# Side-chain changes in a minibinder against a Pseudomonas RHS repeat protein

The target is an RHS repeat domain-containing protein from Pseudomonas fluorescens, possibly a single domain of it. The site is mainly a face of β-strands bearing Leu60, Phe66, His82 and Met89, bordered by the Phe86–Gln88 loop and a helix carrying Trp17.

Target sequence: AVDYQVQRAKGYEPYEWVTEQNVVSYAYDDAGRLVSATNAVGESEVYRYDEQHVILERGLAGGASFFWEWERSGKAARCVRHWASFSQMDTRYAWGEDGRVVVH

Starting binder: SALDELKRAKAATMERLDNSKNPQAKPTKEIVDNIFSEFRSEVEKGKLSKRQIESRARAVIEFFEFPLSMLQ

Modelled complex:
Amino acid sequence: AVDYQVQRAKGYEPYEWVTEQNVVSYAYDDAGRLVSATNAVGESEVYRYDEQHVILERGLAGGASFFWEWERSGKAARCVRHWASFSQMDTRYAWGEDGRVVVH
Amino acid sequence: SALDELKRAKAATMERLDNSKNPQAKPTKEIVDNIFSEFRSEVEKGKLSKRQIESRARAVIEFFEFPLSMLQ
Repeated sequence: AVDYQVQRAKGYEPYEWVTEQNVVSYAYDDAGRLVSATNAVGESEVYRYDEQHVILERGLAGGASFFWEWERSGKAARCVRHWASFSQMDTRYAWGEDGRVVVH
Repeated sequence: SALDELKRAKAATMERLDNSKNPQAKPTKEIVDNIFSEFRSEVEKGKLSKRQIESRARAVIEFFEFPLSMLQ
């Protein structure tokens, strides 16, 4: 339950790949959010969130990271950019008034 | 070897993304080639272990299979 809620932070749900990585421990912040998952050889993925519990960064062992940028529409957050610290993985989202999204 | 693992990981990544149930998560072959060319450079410099290559490949899949329902 706790792991499920933390992994389902608004705007991001870790894929089942985390559960396939032979993870042996998890760490959580004071808000109950998953901040790291450590495998059997001590290598960790780390996670950062903003004040509204949307994910901002996923850091991999070995130094690569994935990032999200969000915009607010009322109380909701909508992702406008999702990118990696290495090239070729940088997706932008343009949202319309009707909730349609265009992916670039 | 790490280069052998990279070759296997690239092939497995392409196969997974080609068969993805999320059709919006289908990068071109050129995009995947470029990503793994960067990983190859790091392997040749001794900067990536076999396990780190596997982690990188899984993260590439997760990036492209990121469902639109998670954007809000």

The 72-residue binder meets this surface chiefly through helices 2 and 3. All structures and binding effects here are computed, not observed. Each variant changes the parent, the best binder so far.

## 1. Ile35Val, Phe63Tyr, Leu71Met

Predicted binding goes up with these changes, and the variant becomes the parent. On helix 3, Tyr63 keeps the phenylalanine's packing against target Phe66, His82, Trp83 and Met89, while adding hydrogen bonds to Thr91 and the backbone of His82, Asp90 and Thr91. On helix 2, Val35 adds target Phe86 to its neighbours. Met71 gives up the leucine's contacts around target Cys79, and the pose shifts. The new hydroxyl plausibly helps, but it is not tested alone.

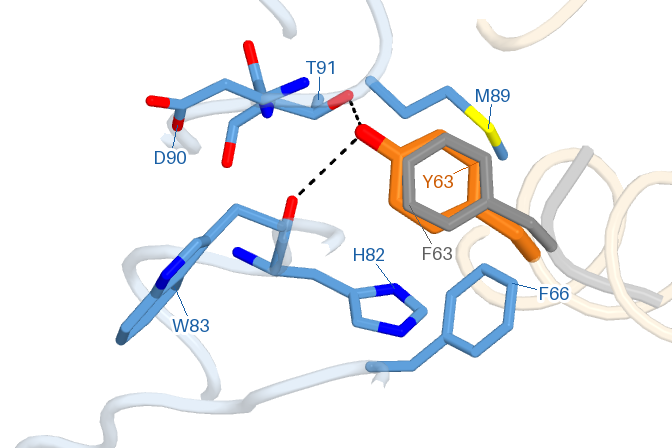
Phe63Tyr beside target Phe66, His82, Met89 and Thr91, with the old side chain gray, the new one orange and target residues blue. Dashes in these pictures mark polar contacts in a single prediction; the discussion ignores those that don't recur across predictions.

## 2. Arg51Leu, Ala59Leu, Ser69Phe

With these helix 3 changes in place, predicted binding is weaker than the parent's. Leu59 reaches target Phe86 and Phe69 finds target Arg78, but position 51 lets go of target Val41. The binder shifts, losing its contacts from Asn34 to target Gln88 and from Gln52 to target Glu43. The added bulk may unseat it.

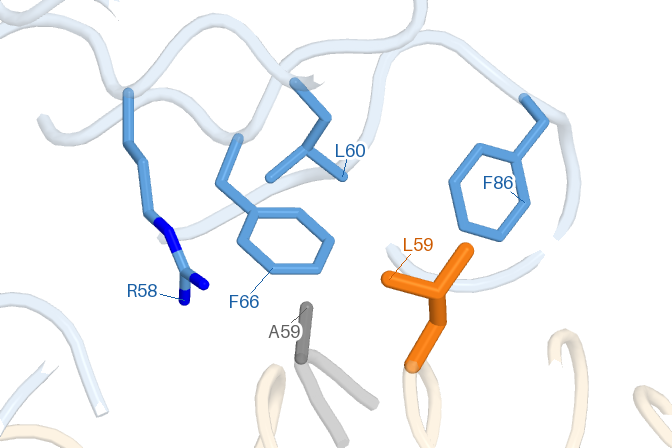
Ala59Leu with target Arg58, Leu60, Phe66 and Phe86.

## 3. Phe39Tyr, Arg56Asn, Pro67Gln

Predicted affinity for this variant stays about the same, so the parent stands. Gln67 gains a hydrogen bond to target Thr91, whereas Tyr39 leaves target Phe86 and Asn56 trades the arginine's bond to the target Gly62 backbone for contact with Leu60. Gains and losses may cancel.

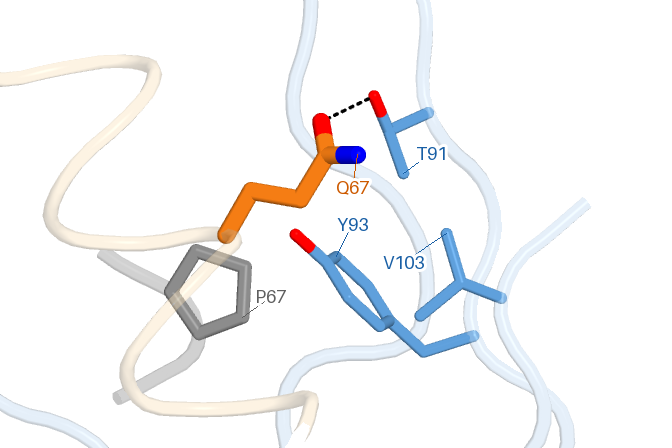
Pro67Gln with target Thr91, Tyr93 and Val103.

## 4. Glu38Pro, Arg51Lys, Glu62Arg

Predicted binding falls sharply, and no reliable complex emerges. In the parent, Glu38 hydrogen-bonds to target Ser87, Arg51 touches target Val41, and Glu62 pairs with target Arg58. Proline could disrupt helix 2, and arginine at 62 would face a like charge, but these remain inferences.

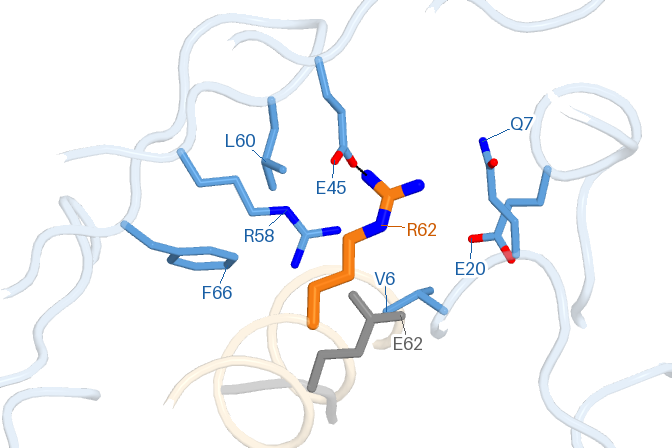
Glu62Arg with target residues including Glu20, Glu45 and Arg58.

## 5. Phe39Tyr, Arg58Leu, Glu62Tyr

With these changes, modelled binding is far weaker than the parent's, again without a trustworthy pose. Tyr39 was tolerated in variant 3, so suspicion falls on helix 3. There, the changes remove the arginine lying against target Glu20 and Gln21 and the glutamate paired with target Arg58.

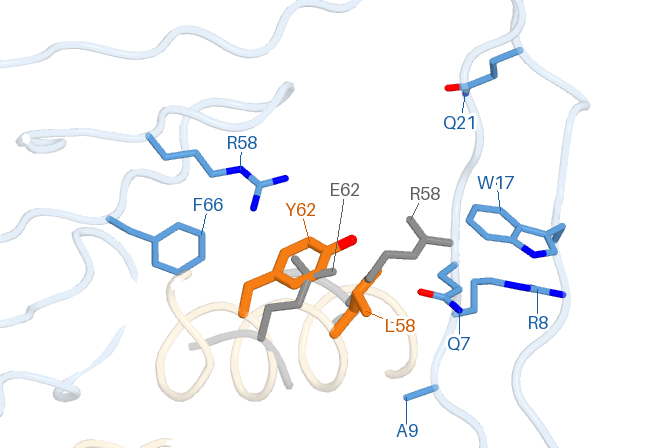
Glu62Tyr and Arg58Leu with target residues including Trp17, Gln21 and Arg58.

## 6. Ser55Val, Arg56Leu, Pro67Gln

Predicted affinity rises, and all these changes carry forward. Val55 rests on target Gln21 and Leu60, which serine only grazed. Leu56 exchanges the Gly62 backbone bond for packing on target Leu60 and Phe66, a natural match for a hydrophobic patch. Gln67 again bonds to target Thr91, and binder Asn34 gains a hydrogen bond to target Gln88. Since Gln67 also appeared in the neutral variant 3, the nonpolar pair may be what helps.

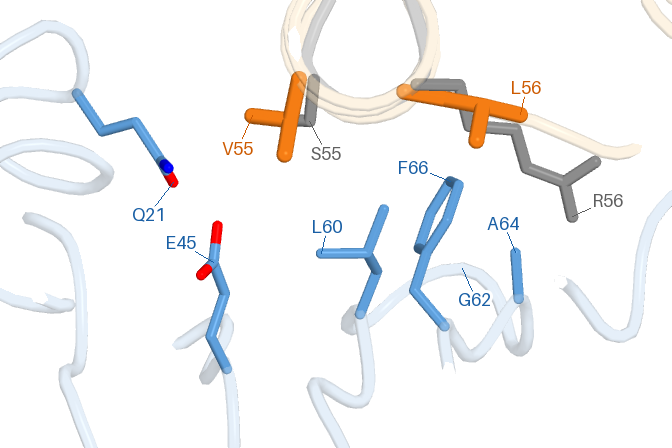
Arg56Leu and Ser55Val with target residues including Gln21, Leu60 and Phe66.

## 7. Glu38Asn, Leu56Trp, Tyr63Trp

Computed binding drops steeply with this set. Trp63 still lies on target Phe66, His82 and Met89 but makes none of the tyrosine's hydrogen bonds. Trp56 loses target Phe66, and Asn38 leaves target Ser87 for Gln88. The larger rings apparently do not make up for the lost polar anchors.

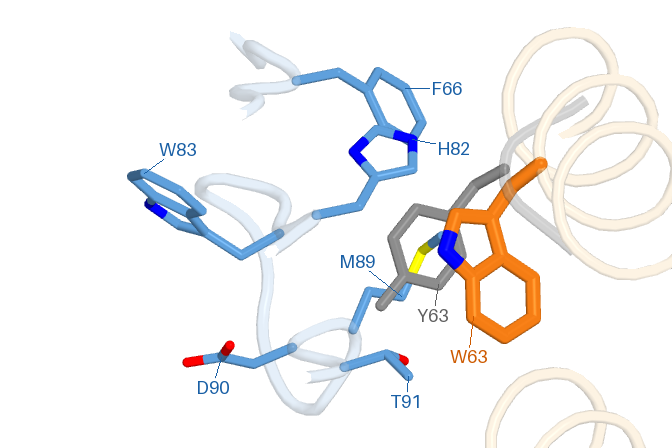
Tyr63Trp with target Phe66, His82, Met89, Asp90 and Thr91.

## 8. Arg51Asn, Val60Tyr, Phe66Val

With these changes in place, predicted binding is much weaker, and the binder cannot be placed with confidence. The parent's Phe66 sits among target Trp68, Cys79, His82 and Tyr93, a space valine probably underfills. Tyrosine at 60 may crowd target Met89, and the arginine that touched target Asn39 is gone too.

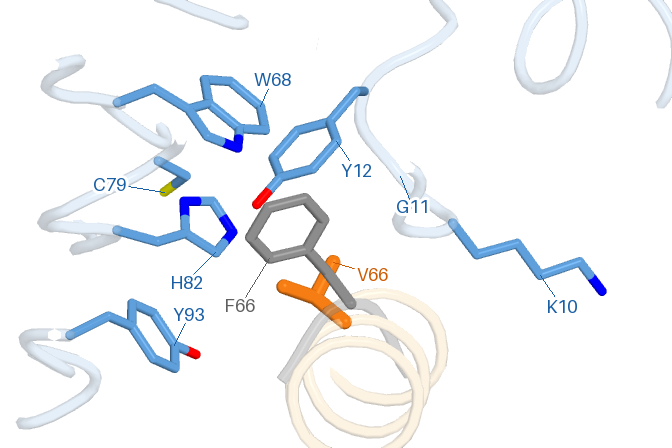
Phe66Val with target residues including Trp68, Cys79, His82 and Tyr93.

## 9. Tyr63Phe, Glu65Arg, Gln67Leu

Predicted affinity goes down. Phe63 and Leu67 cannot form the side-chain hydrogen bonds that held target Thr91. Arg65 gains a salt bridge to target Glu20, but the pose shifts and helix 2 loses its bonds to target Ser87 and Gln88. This suggests that the Thr91 region prefers polar partners.

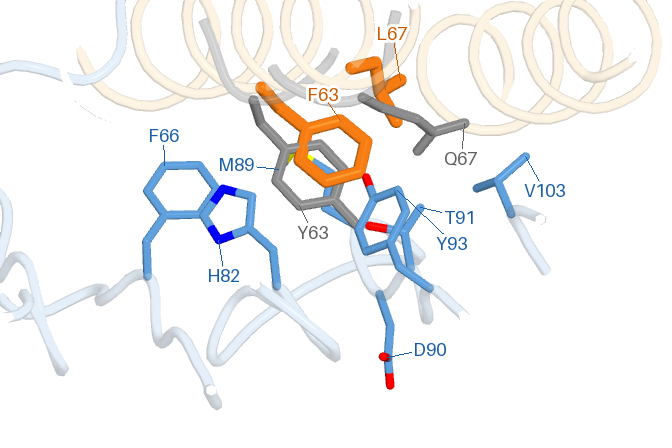
Tyr63Phe and Gln67Leu with target residues including Asp90, Thr91 and Tyr93.

## 10. Val35Ile, Ala59Tyr, Phe66Tyr

These changes bring a large fall in predicted binding. Tyr59 reaches a hydrogen bond with target Glu45, and Tyr66 swaps target Tyr93 for Tyr12. Ile35 retains only target Met89, while binder Asn34 leaves Gln88. As in variant 2, a large residue at 59 accompanies a loosened helix 2, though the changes cannot be separated.

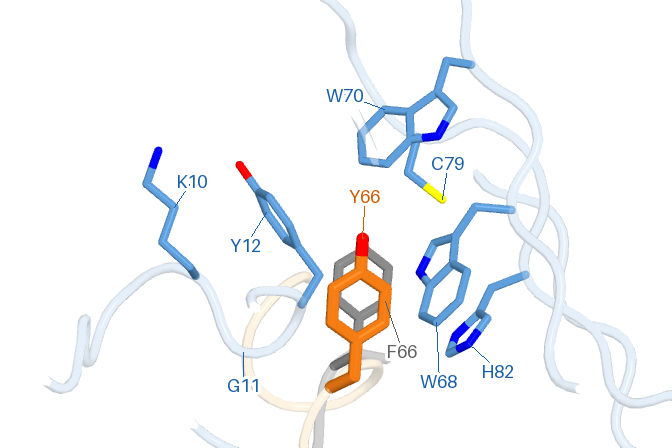
Phe66Tyr with target residues including Tyr12, Trp68, Cys79 and His82.

## 11. Gln24Asp

With Gln24Asp alone, predicted binding is far weaker than the parent's. This helix 2 residue moves from target Val103 to Val102 and forms a salt bridge with Arg100. Further along, binder Asn34 and Val35 both lose target Gln88. The new charge pair may draw the helix away from a better seating.

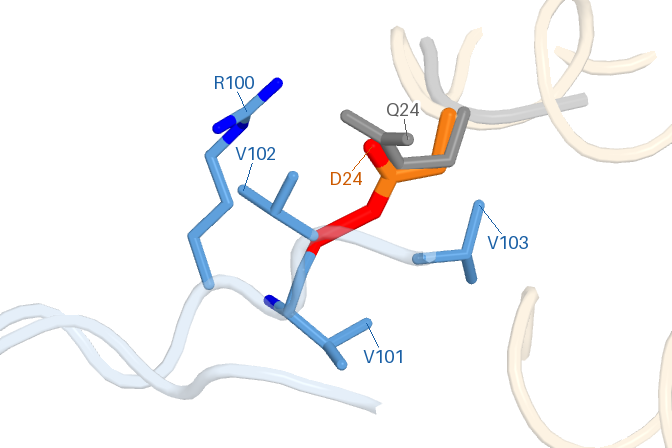
Gln24Asp with target Arg100 through Val103, the old binder overlaid on the new pose.

## 12. Ser69His

Predicted affinity for the Ser69His variant declines. Neither residue at this helix 3 position holds a lasting target contact, so local interactions do not explain it. Helix 2 does lose its hydrogen bonds to target Ser87 and Gln88.

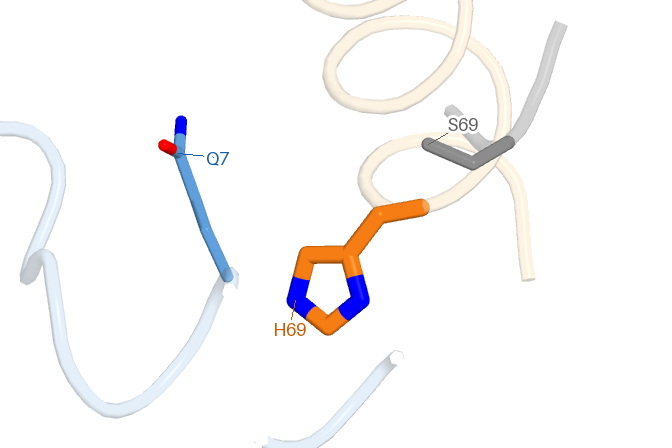
Ser69His with target Gln7.

## 13. Val35Phe

Modelled binding goes down with Val35Phe. The ring meets target Phe86 and Met89 but gives up Ser87 and Gln88, and binder Asn34 also detaches from Gln88. A compact side chain seems to let the helix sit better against this loop.

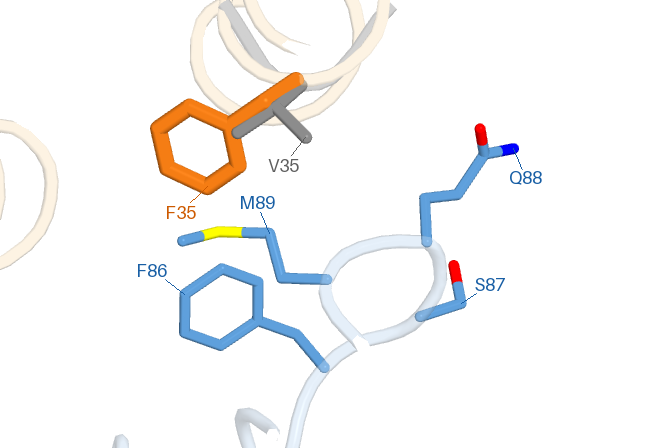
Val35Phe with target Phe86, Ser87, Gln88 and Met89.

## 14. Glu62Gln

With Glu62Gln in place, predicted binding is weaker. The amide stays on target Trp17 and even adds hydrogen bonds to Glu20 and Arg58, but binder Gln52 loses target Glu43. Negative charge near target Arg58 may matter, although the current parent shows no steady salt bridge there.

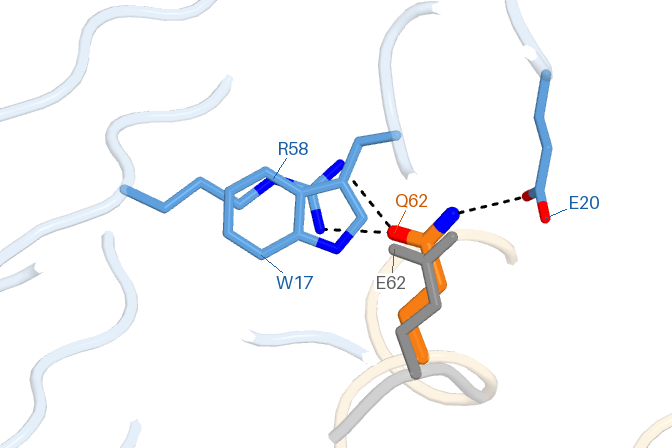
Glu62Gln with target Trp17, Glu20 and Arg58.

## 15. Gln24Asn, Val35Ile, Val60Ile

Predicted affinity falls for this conservative set. The shorter Asn24 no longer reaches target Val103, and Ile35 touches only Met89. Ile60 keeps the valine's contact with target Met89. The hydrogen bonds to target Gln88 and Glu43 disappear, so even small changes in length may disturb the fit.

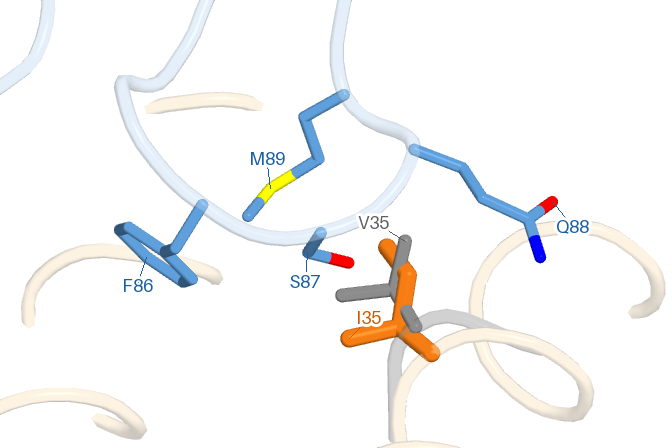
Val35Ile with target Phe86 through Met89.

## 16. Thr28Val, Val35Ile, Gln67Met

Computed binding goes down with these changes. Position 28 stays clear of the target, and Met67 touches target Thr91 without glutamine's hydrogen bond. Ile35 once more lacks target Ser87 and Gln88, a recurring pattern that points toward valine, though isoleucine is never tested alone.

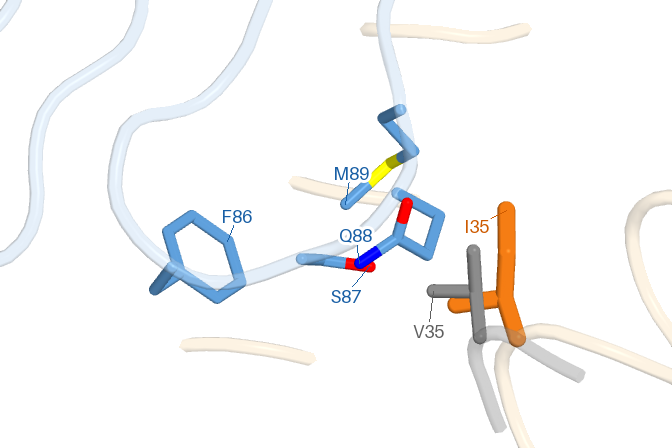
Val35Ile beside target Phe86, Ser87, Gln88 and Met89.

## 17. Glu38Asp

With Glu38Asp in place, predicted binding is stronger than the parent's, and the change is kept. Aspartate preserves both the hydrogen bond and the packing with target Ser87. Binder Glu42 now touches target Phe86, while Tyr63 loses target Trp83. The shorter acid may hold the same bond with less flexibility.

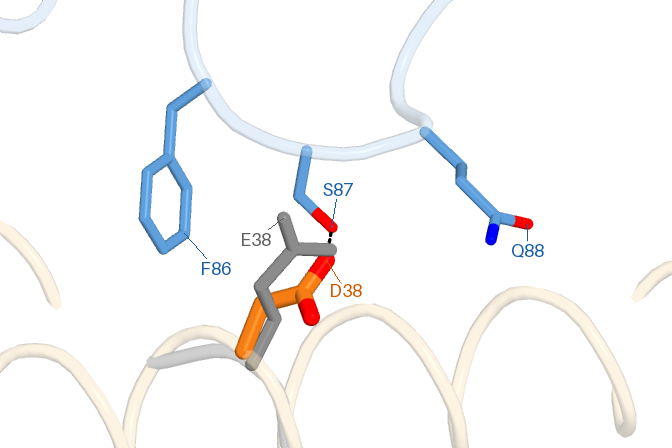
Glu38Asp with target Phe86, Ser87 and Gln88.

## What the target wants

Variant 17 is the best overall, with a confidently modelled interface and predicted binding far stronger than the start's. It carries Ile35Val, Glu38Asp, Ser55Val, Arg56Leu, Phe63Tyr, Pro67Gln and Leu71Met.

Final binder: SALDELKRAKAATMERLDNSKNPQAKPTKEIVDNVFSDFRSEVEKGKLSKRQIEVLARAVIEYFEFQLSMMQ

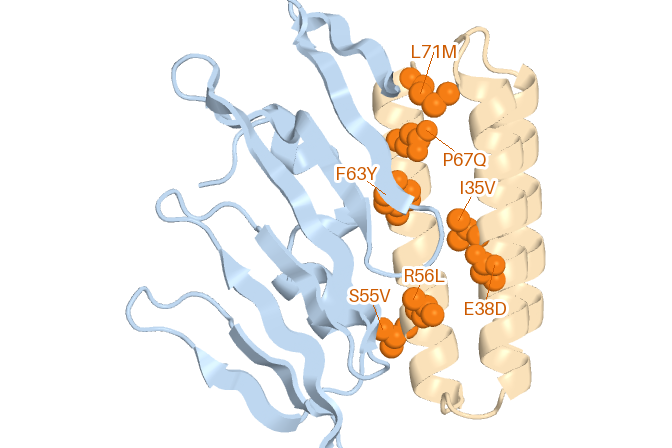
The final complex, target pale blue and binder pale orange, with side chains that differ from the start as orange spheres.

On helix 3, the predictions favor a nonpolar face with well-placed polar groups. Binder Val55, Leu56 and a small Ala59 cover target Leu60 and Phe66, while Val60 and Phe64 meet Met89. Binder Phe66 sits against target His82 and Tyr93. Tyr63 and Gln67 supply hydrogen bonds to target Thr91, and an acid at 62 complements target Arg58.

On helix 2, they favor compact residues against the target's Phe86–Gln88 loop: Asn34 bonding to Gln88, valine at 35, and aspartate at 38 bonding to Ser87. Position 24 does best as glutamine.

The predictions argue against more bulk at 35 and, from combined changes only, against large residues at 59 or removing the hydrogen-bonding groups at 63 and 67. They also disfavor neutralizing Glu62 or adding an acid at 24. A new salt bridge or extra packing is a poor trade when it comes with losing hold of the target's loop.